# Substitutions in a minibinder against an HTH gntR-type domain-containing protein

The binder covered a mostly helical surface of its target, an HTH gntR-type domain-containing protein. On that surface, exposed valine and isoleucine side chains lay beside a serine and a threonine, with arginines around them. Every structure and binding outcome here was computed, and nothing was measured.

Target sequence: MWIPIQINENSAAPLYHQIESQLRSLIVSGQIAEGTLLPSIREFAGALNCSVITVRRVYQDLEAEGLLRTRQGTGTFVAKVGADERDEYRTAVVKEALEKAVDTGKSMQYGAEELKQLFLQVMQQKYNSNPDKEGTDE

Starting binder sequence: GYSEEEIVAIMKELLNEYFPEEDGSDYTDEEVRAFMRDLRNYPGLDENNPPIRRLRRVYEALVQ

Computed backbone of the complex, before any changes:
């Protein structure tokens, strides 16, 4: 199975991190279902034109995070993630981004109320500027 | 110094020892060269990974 991974050779991010973050997102979003058998490390490395060690690192990191599970002689599968654990992961990702934004606002001398109002403006622009789904339908 | 062929042979032995394949097969020369390329081209592969860091240190010593 070929997984849609985009490698940017000009990025400052390490190669394994680029692969890892994209694969994590696909798993958490459900685009790769629980129980899916992933390619072997060699198959994936060949498809991405990267080293076996790079892919091994990705699989090991995601297994340590509980997103993958390996069975000897069979391969590596997408692990079952409980709804609470999935929600907690999603929240943690967004929270970290918000923490960085707040740190930036503080460094630029924003008060807490000023920053809250700016955040609400940004949210309104982003959610209103993309009216693609008002939920009306197809 | 070491020739590229000697470096590949040394790195292959280390990869087979530290990261044995599940099917028991040895790494190929092409796979070893791919690893050496990833080490040169992409910083951070050994971040918080002592076995990979050791291999990077050996590689860097061999190519000095």
């Amino acid at each position: 199975m070929w997984i849609p991974i985009q490698i940017n050779e000009n990025s400052a991010a390490p190669l394994y991190h680029q692969i890892e973050s994209q694969l994590r997102s696909l798993i958490v979003s459900g685009q790769i279902a629980e129980g899916t058998l992933l390619p072997s490390i060699r198959e994936f490395a060949g498809a991405l034109n990267c080293s076996v060690i790079t892919v091994r690192r990705v699989y090991q990191d995601l297994e340590a995070e509980g997103l993958l599970r390996t069975r000897q002689g069979t391969g590596t599968f997408v692990a079952k993630v409980g709804a609470d654990e999935r929600d907690e992961y999603r929240t943690a990702v967004v929270k970290e981004a918000l923490e960085k934004a707040v740190d930036t606002g503080k460094s630029m001398q924003y008060g807490a109320e000023e920053l809250k109002q700016l955040f609400l403006q940004v949210m309104q622009q982003k959610y209103n500027s993309n009216p693609d789904k008002e939920g009306t339908d197809e | 110094g070491y020739s590229e062929e000697e470096i590949v042979a040394i790195m292959k032995e280390l990869l087979n020892e530290y990261f044995p394949e599940e099917d028991g097969s040895d790494y190929t020369d092409e796979e070893v060269r791919a690893f050496m390329r990833d080490l040169r081209n992409y910083p951070g592969l050994d971040e918080n990974n002592p076995p990979i860091r050791r291999l990077r240190r050996v590689y860097e010593a061999l190519v000095q």

In the 64-residue starting binder, L15, F19, Y27, F35 and I52 gathered around target I53. Binder E21, D23 and E31 formed salt bridges with target R42, while binder D38 hydrogen-bonded to target S51 and T54. Each design was made from the current lead, meaning the best binder up to that point, and compared with it.

## L to Y at position 15

The variant with L to Y at position 15 looked like a far worse binder in the prediction than the starting sequence, which remained the current lead. The leucine, in the binder's first helix, had rested against target I53. With tyrosine, no reliable bound arrangement emerged, so a poor fit of the larger, more polar ring could only be inferred.

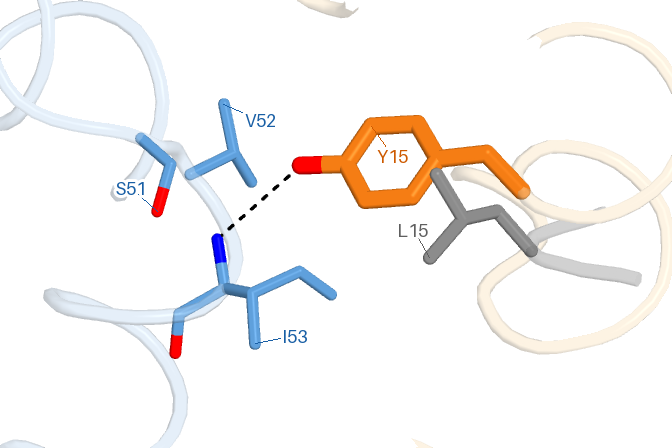
L to Y at binder position 15, with the old side chain in gray, the new one in orange, and target S51, V52 and I53 in blue. Throughout, dashed lines are the polar contacts of just the one model drawn; the text follows the consensus of the predictions, so the two can differ.

## E to W at position 21

The predicted binding outlook for E to W at position 21 was positive, and this design became the current lead. The loop glutamate had touched only target R42, forming a salt bridge. Tryptophan gave up that charge pairing but lay against target I41, R42 and V52, so its broad ring probably buried more nonpolar surface. Among other shifts, binder Y42 reached target E9, and binder L45 lost its contacts.

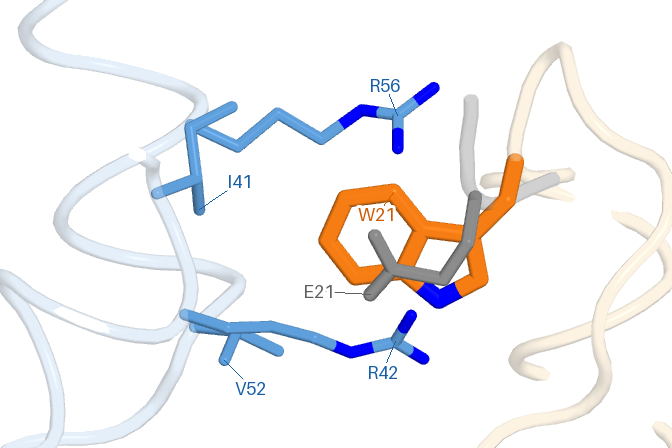
E to W at binder position 21, with target I41, R42, V52 and R56.

## F to Y at position 35

Changing F to Y at position 35 lowered the predicted affinity, and phenylalanine stayed. From the binder's second helix, either ring touched target S51 and I53, so the contacts did not explain the loss. The added hydroxyl may have been costly to bury beside the isoleucine.

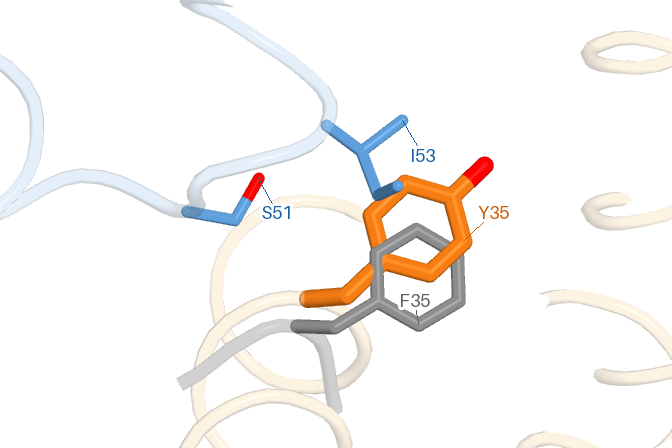
F to Y at binder position 35, with target S51 and I53.

## E to W at position 31

On this prediction, E to W at position 31 made binding far weaker, and it was dropped. The glutamate, in the second helix, had paired with target R42 and leaned on target V52. The tryptophan variant could not be placed on the target with confidence, plausibly because it both removed the charge and added bulk.

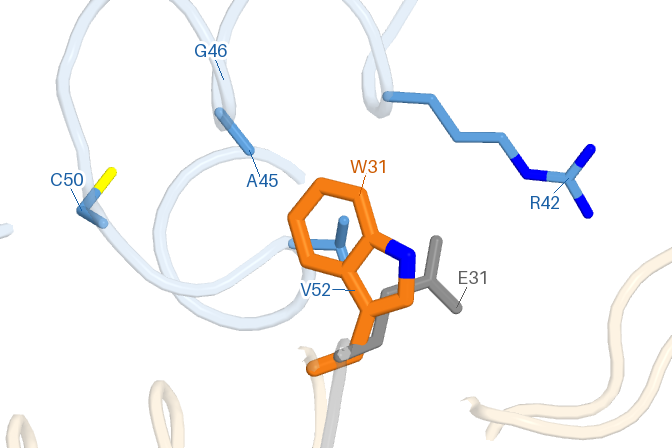
E to W at binder position 31, with target R42, C50 and V52 among the residues shown.

## W to D at position 21

Predicted affinity was compromised by W to D at position 21, so tryptophan was retained. Aspartate restored a salt bridge to target R42 but lost the ring's packing against target I41, R42 and V52. Binder D26 and R37 also lost hydrogen bonds. Covering this patch appeared to be worth more than pairing with its charge.

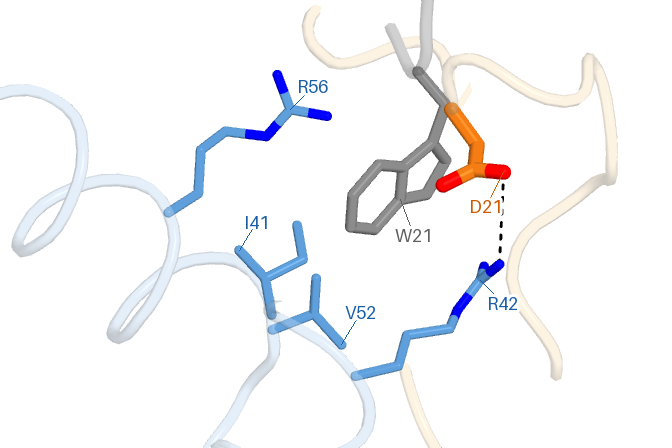
W to D at binder position 21, with target I41, R42, V52 and R56.

## D to Y at position 38

The design with D to Y at position 38 was expected to come out far behind the current lead and was set aside. The aspartate, in the second helix, had touched target C50 and hydrogen-bonded to the backbone and side chain of target S51. Tyrosine yielded no trustworthy model of the complex. A bulky ring probably could not replace a compact carboxylate at this polar site.

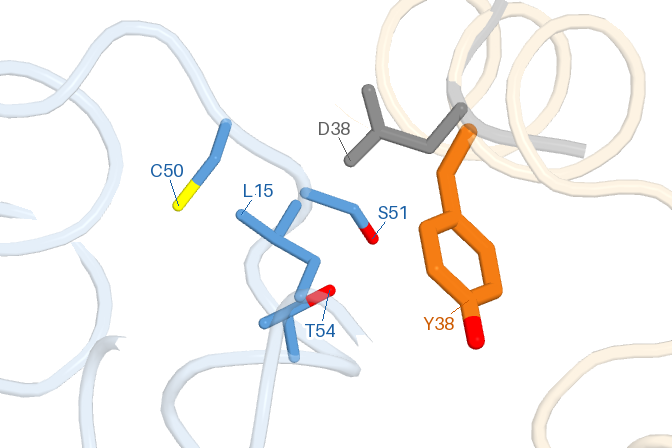
D to Y at binder position 38, with target L15, C50, S51 and T54.

## A to S at position 34

With A to S at position 34, the modelled design looked like a better binder and became the current lead, carrying W21 with it. The alanine, in the second helix, had only grazed target S51. Serine sat against that residue and hydrogen-bonded to its backbone, suggesting that a small hydroxyl suited the gap.

Other changes may have contributed. Binder E22 reached target Q72 and G73, and binder L45 regained target Y16, although binder R37 let go of target N49.

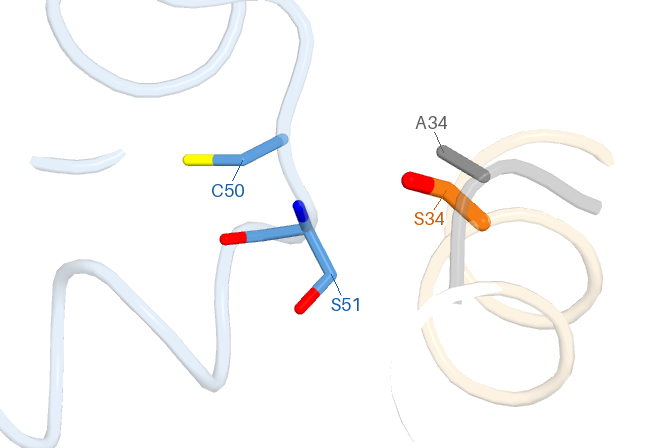
A to S at binder position 34, with target C50 and S51.

## E to K at position 22

The computed outlook for E to K at position 22 was about neutral, and glutamate stayed. This loop residue had touched target Q72 and hydrogen-bonded to the backbone of target G73, whereas lysine merely brushed target T70. Tolerance of a charge reversal suggested that these peripheral contacts added little.

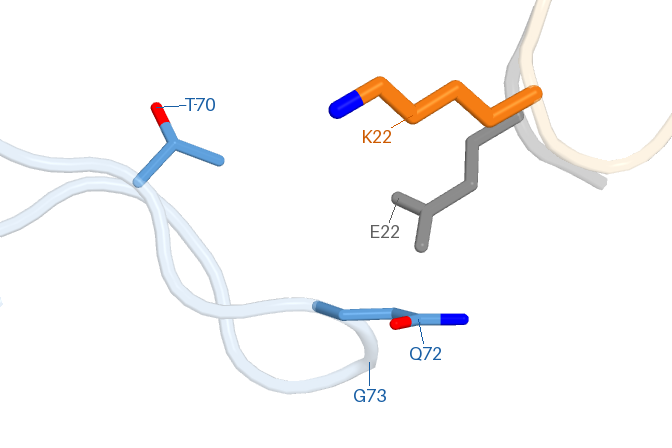
E to K at binder position 22, with target T70, Q72 and G73.

## W to E at position 21

Changing W to E at position 21 sharply lowered the predicted affinity, and the current lead stood. The original glutamate recovered its salt bridge with target R42 but did not cover target I41 or V52. Even with binder S34 present, the interface seemed to depend on the ring's wider reach.

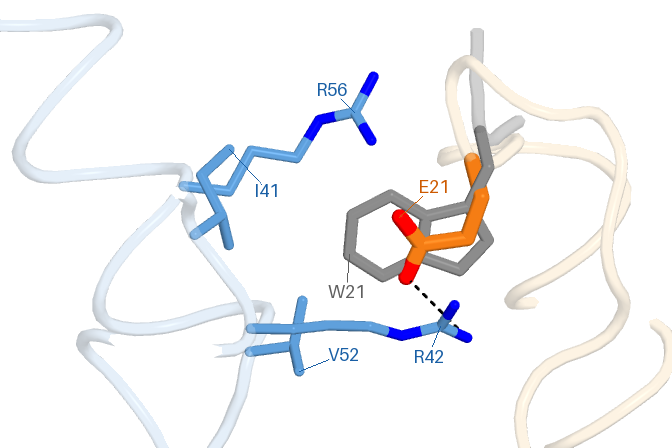
W to E at binder position 21, with target I41, R42, V52 and R56.

## F to Q at position 35

As modelled, F to Q at position 35 made binding weaker, and it was not kept. Glutamine still touched target I53 and added a hydrogen bond to target S51, while contacts shifted in the binder loop around F19 and E22. The new bond apparently did not repay the loss of a nonpolar ring. Like tyrosine, glutamine brought polarity to a site that seemed to disfavor it.

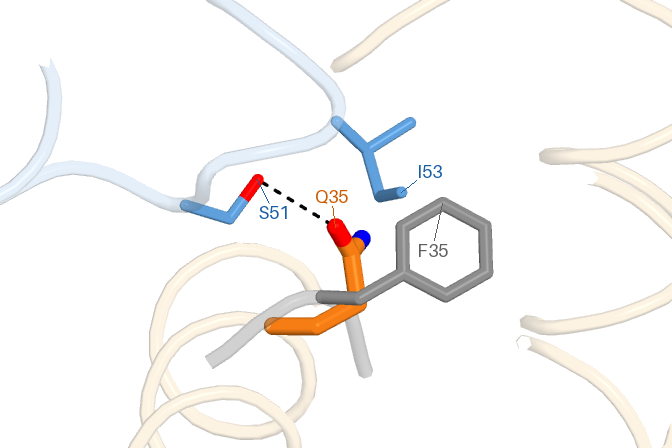
F to Q at binder position 35, with target S51 and I53.

## P to V at position 43

Predicted affinity was essentially unaltered by P to V at position 43, so proline remained. Both side chains made only glancing contact with target P14 from a binder loop, which probably left little to gain or lose.

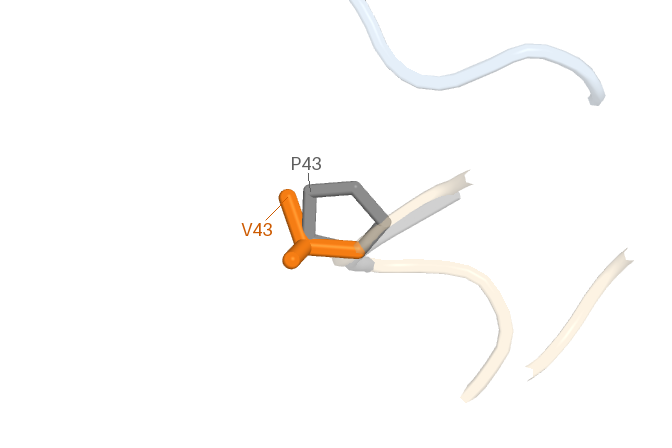
P to V at binder position 43, with no target residue close enough to be drawn.

## R to K at position 37

The design with R to K at position 37 was expected to finish about level with the current lead and was not adopted. In the second helix, neither the arginine nor the lysine held a persistent contact with the target. The swap also preserved the positive charge, consistent with its lack of effect.

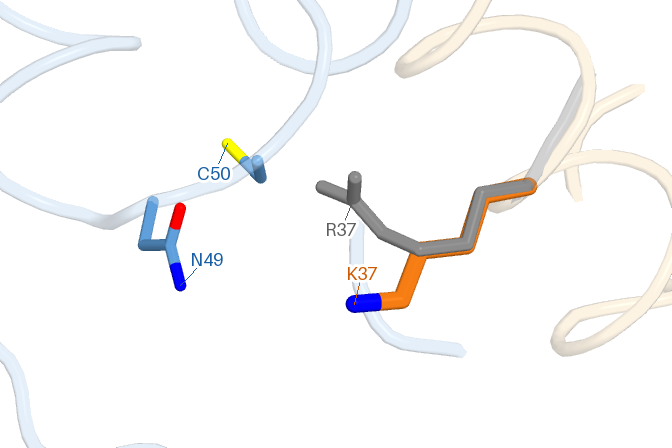
R to K at binder position 37, with target N49 and C50.

## F to Y at position 19

In the prediction, F to Y at position 19 looked neither better nor worse, and phenylalanine was retained. Both rings lay against target I53 and R56. Unlike position 35, this loop site seemed to accommodate a hydroxyl, perhaps by leaving it exposed to water.

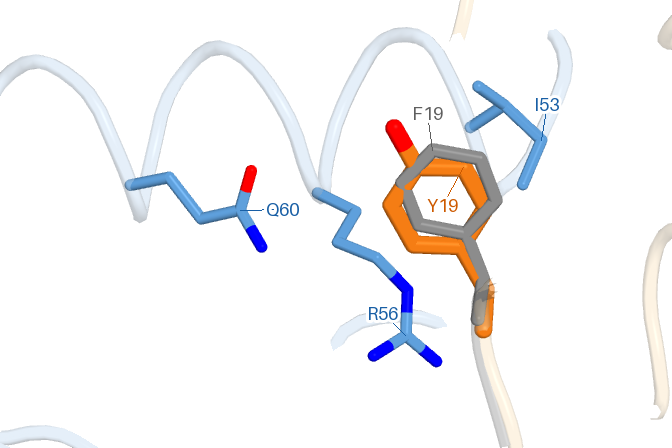
F to Y at binder position 19, with target I53, R56 and Q60.

## W to D at position 21, alongside S34

The predicted outlook for W to D at position 21, now in a binder carrying S34, was strongly negative, and tryptophan stayed. Aspartate again offered a salt bridge to target R42 in place of broad contact with target I41, R42 and V52. Binder S25 and D26 also lost their hydrogen bonds to that arginine, hinting that the ring helped to position the surrounding loop.

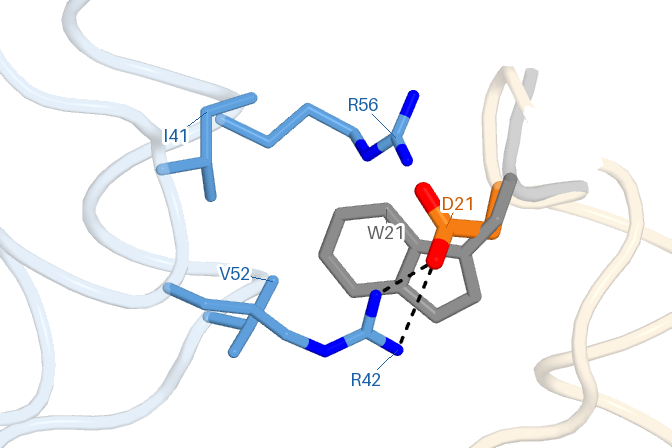
W to D at binder position 21, with target I41, R42, V52 and R56.

## S to N at position 34

Computed affinity was compromised by S to N at position 34, so serine was kept. Asparagine still touched target S51 but lacked the hydrogen bond to its backbone. Binder R37 regained target N49, while binder E22 and L45 lost contacts. Serine may have offered a combination of small size and polarity that neither alanine nor asparagine matched.

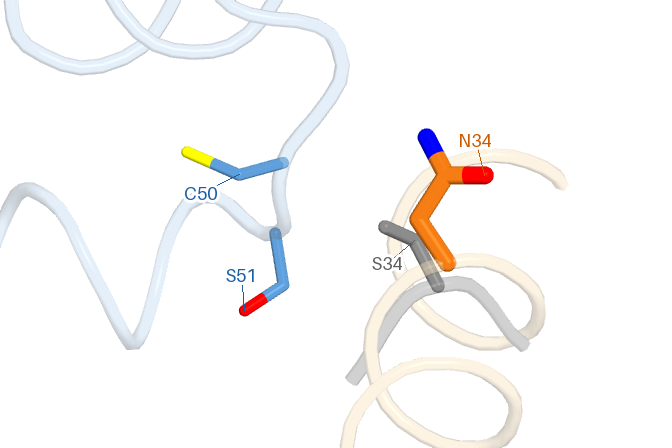
S to N at binder position 34, with target C50 and S51.

## E to W at position 31, alongside S34

With binder S34 in place, E to W at position 31 was expected to fall far behind the current lead and was discarded. Glutamate had still bridged to target R42 and touched target V52, and tryptophan again left the binder's placement uncertain. The nearby serine had evidently not made this position more accepting of a large, uncharged ring.

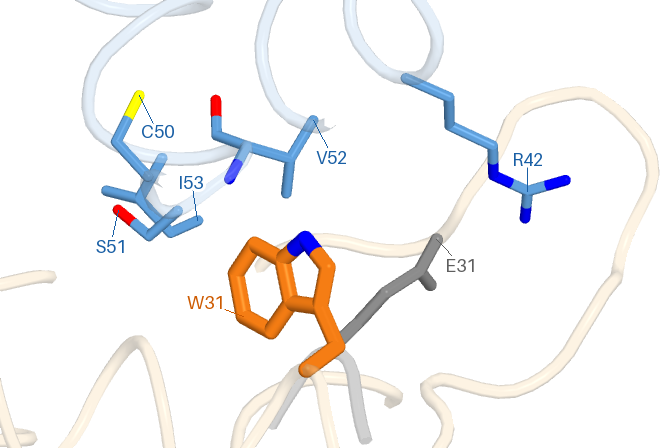
E to W at binder position 31, with target R42, C50, S51, V52 and I53.

## D to E at position 38

The variant with D to E at position 38 looked like a better binder in the prediction and became the current lead. Glutamate preserved the aspartate's hydrogen bonds to target S51 and T54, including the one to the serine's backbone, and added packing against target L15 and C50. Its extra methylene probably filled more of the interface while keeping the carboxylate within reach of its partners.

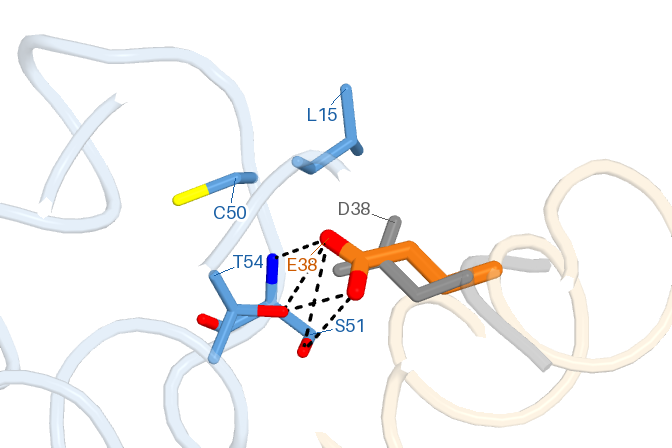
D to E at binder position 38, with target L15, C50, S51 and T54.

## E to Q at position 31

The modelled binding outlook for E to Q at position 31 was negative, and glutamate stayed. Glutamine kept the contact with target V52 but lost the salt bridge to target R42. Binder D23 paired with that arginine instead, while binder D26 lost its backbone hydrogen bond to it. Because glutamine is close to glutamate in size, the result pointed to a need for charge at this position.

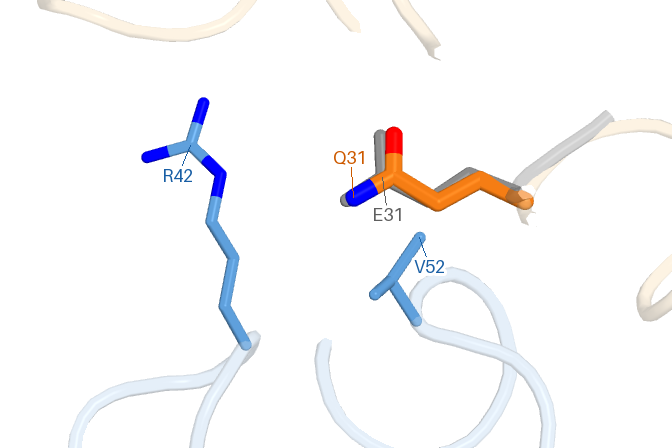
E to Q at binder position 31, with target R42 and V52.

## The resulting binder

The best design combined E to W at position 21, A to S at position 34 and D to E at position 38. It was predicted to bind far better than the starting sequence, and its interface was modelled with confidence.

Final binder sequence: GYSEEEIVAIMKELLNEYFPWEDGSDYTDEEVRSFMRELRNYPGLDENNPPIRRLRRVYEALVQ

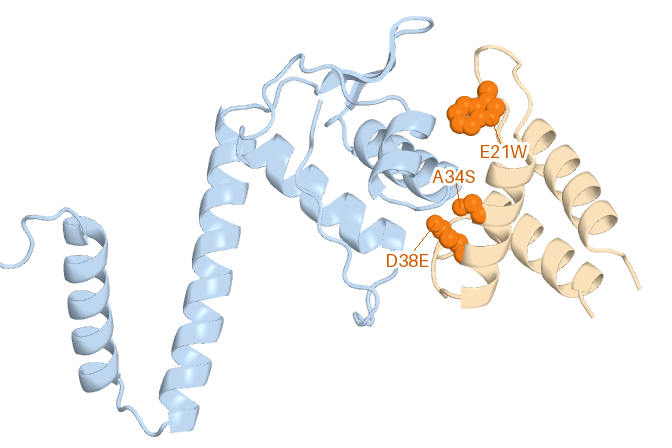
The whole final complex, with the target in pale blue, the binder in pale orange and the side chains that differ from the start as orange spheres.

## What this target wanted from a binder

The predictions favored a largely nonpolar cluster around target I53, supplied by binder L15, F19, Y27, F35 and I52, although Y27 and I52 were never varied. Tyrosine was tolerated at position 19, but leucine was preferred at 15 and phenylalanine at 35.

Around target R42, they favored a division of labor between a broad aromatic ring at binder position 21, also covering target I41 and V52, and a negative charge at position 31. Near target S51 and T54, glutamate did best at binder position 38, combining hydrogen bonds with packing. Serine did best at position 34, though its hydrogen bond was absent from the final model and so may not fully explain the preference.

The substitutions to avoid, on these predictions, were acids at binder position 21, uncharged replacements at 31, more polar side chains at 35, asparagine at 34, and bulky rings at 15, 31 or 38. Those tried at positions 22, 37 and 43 made little predicted difference.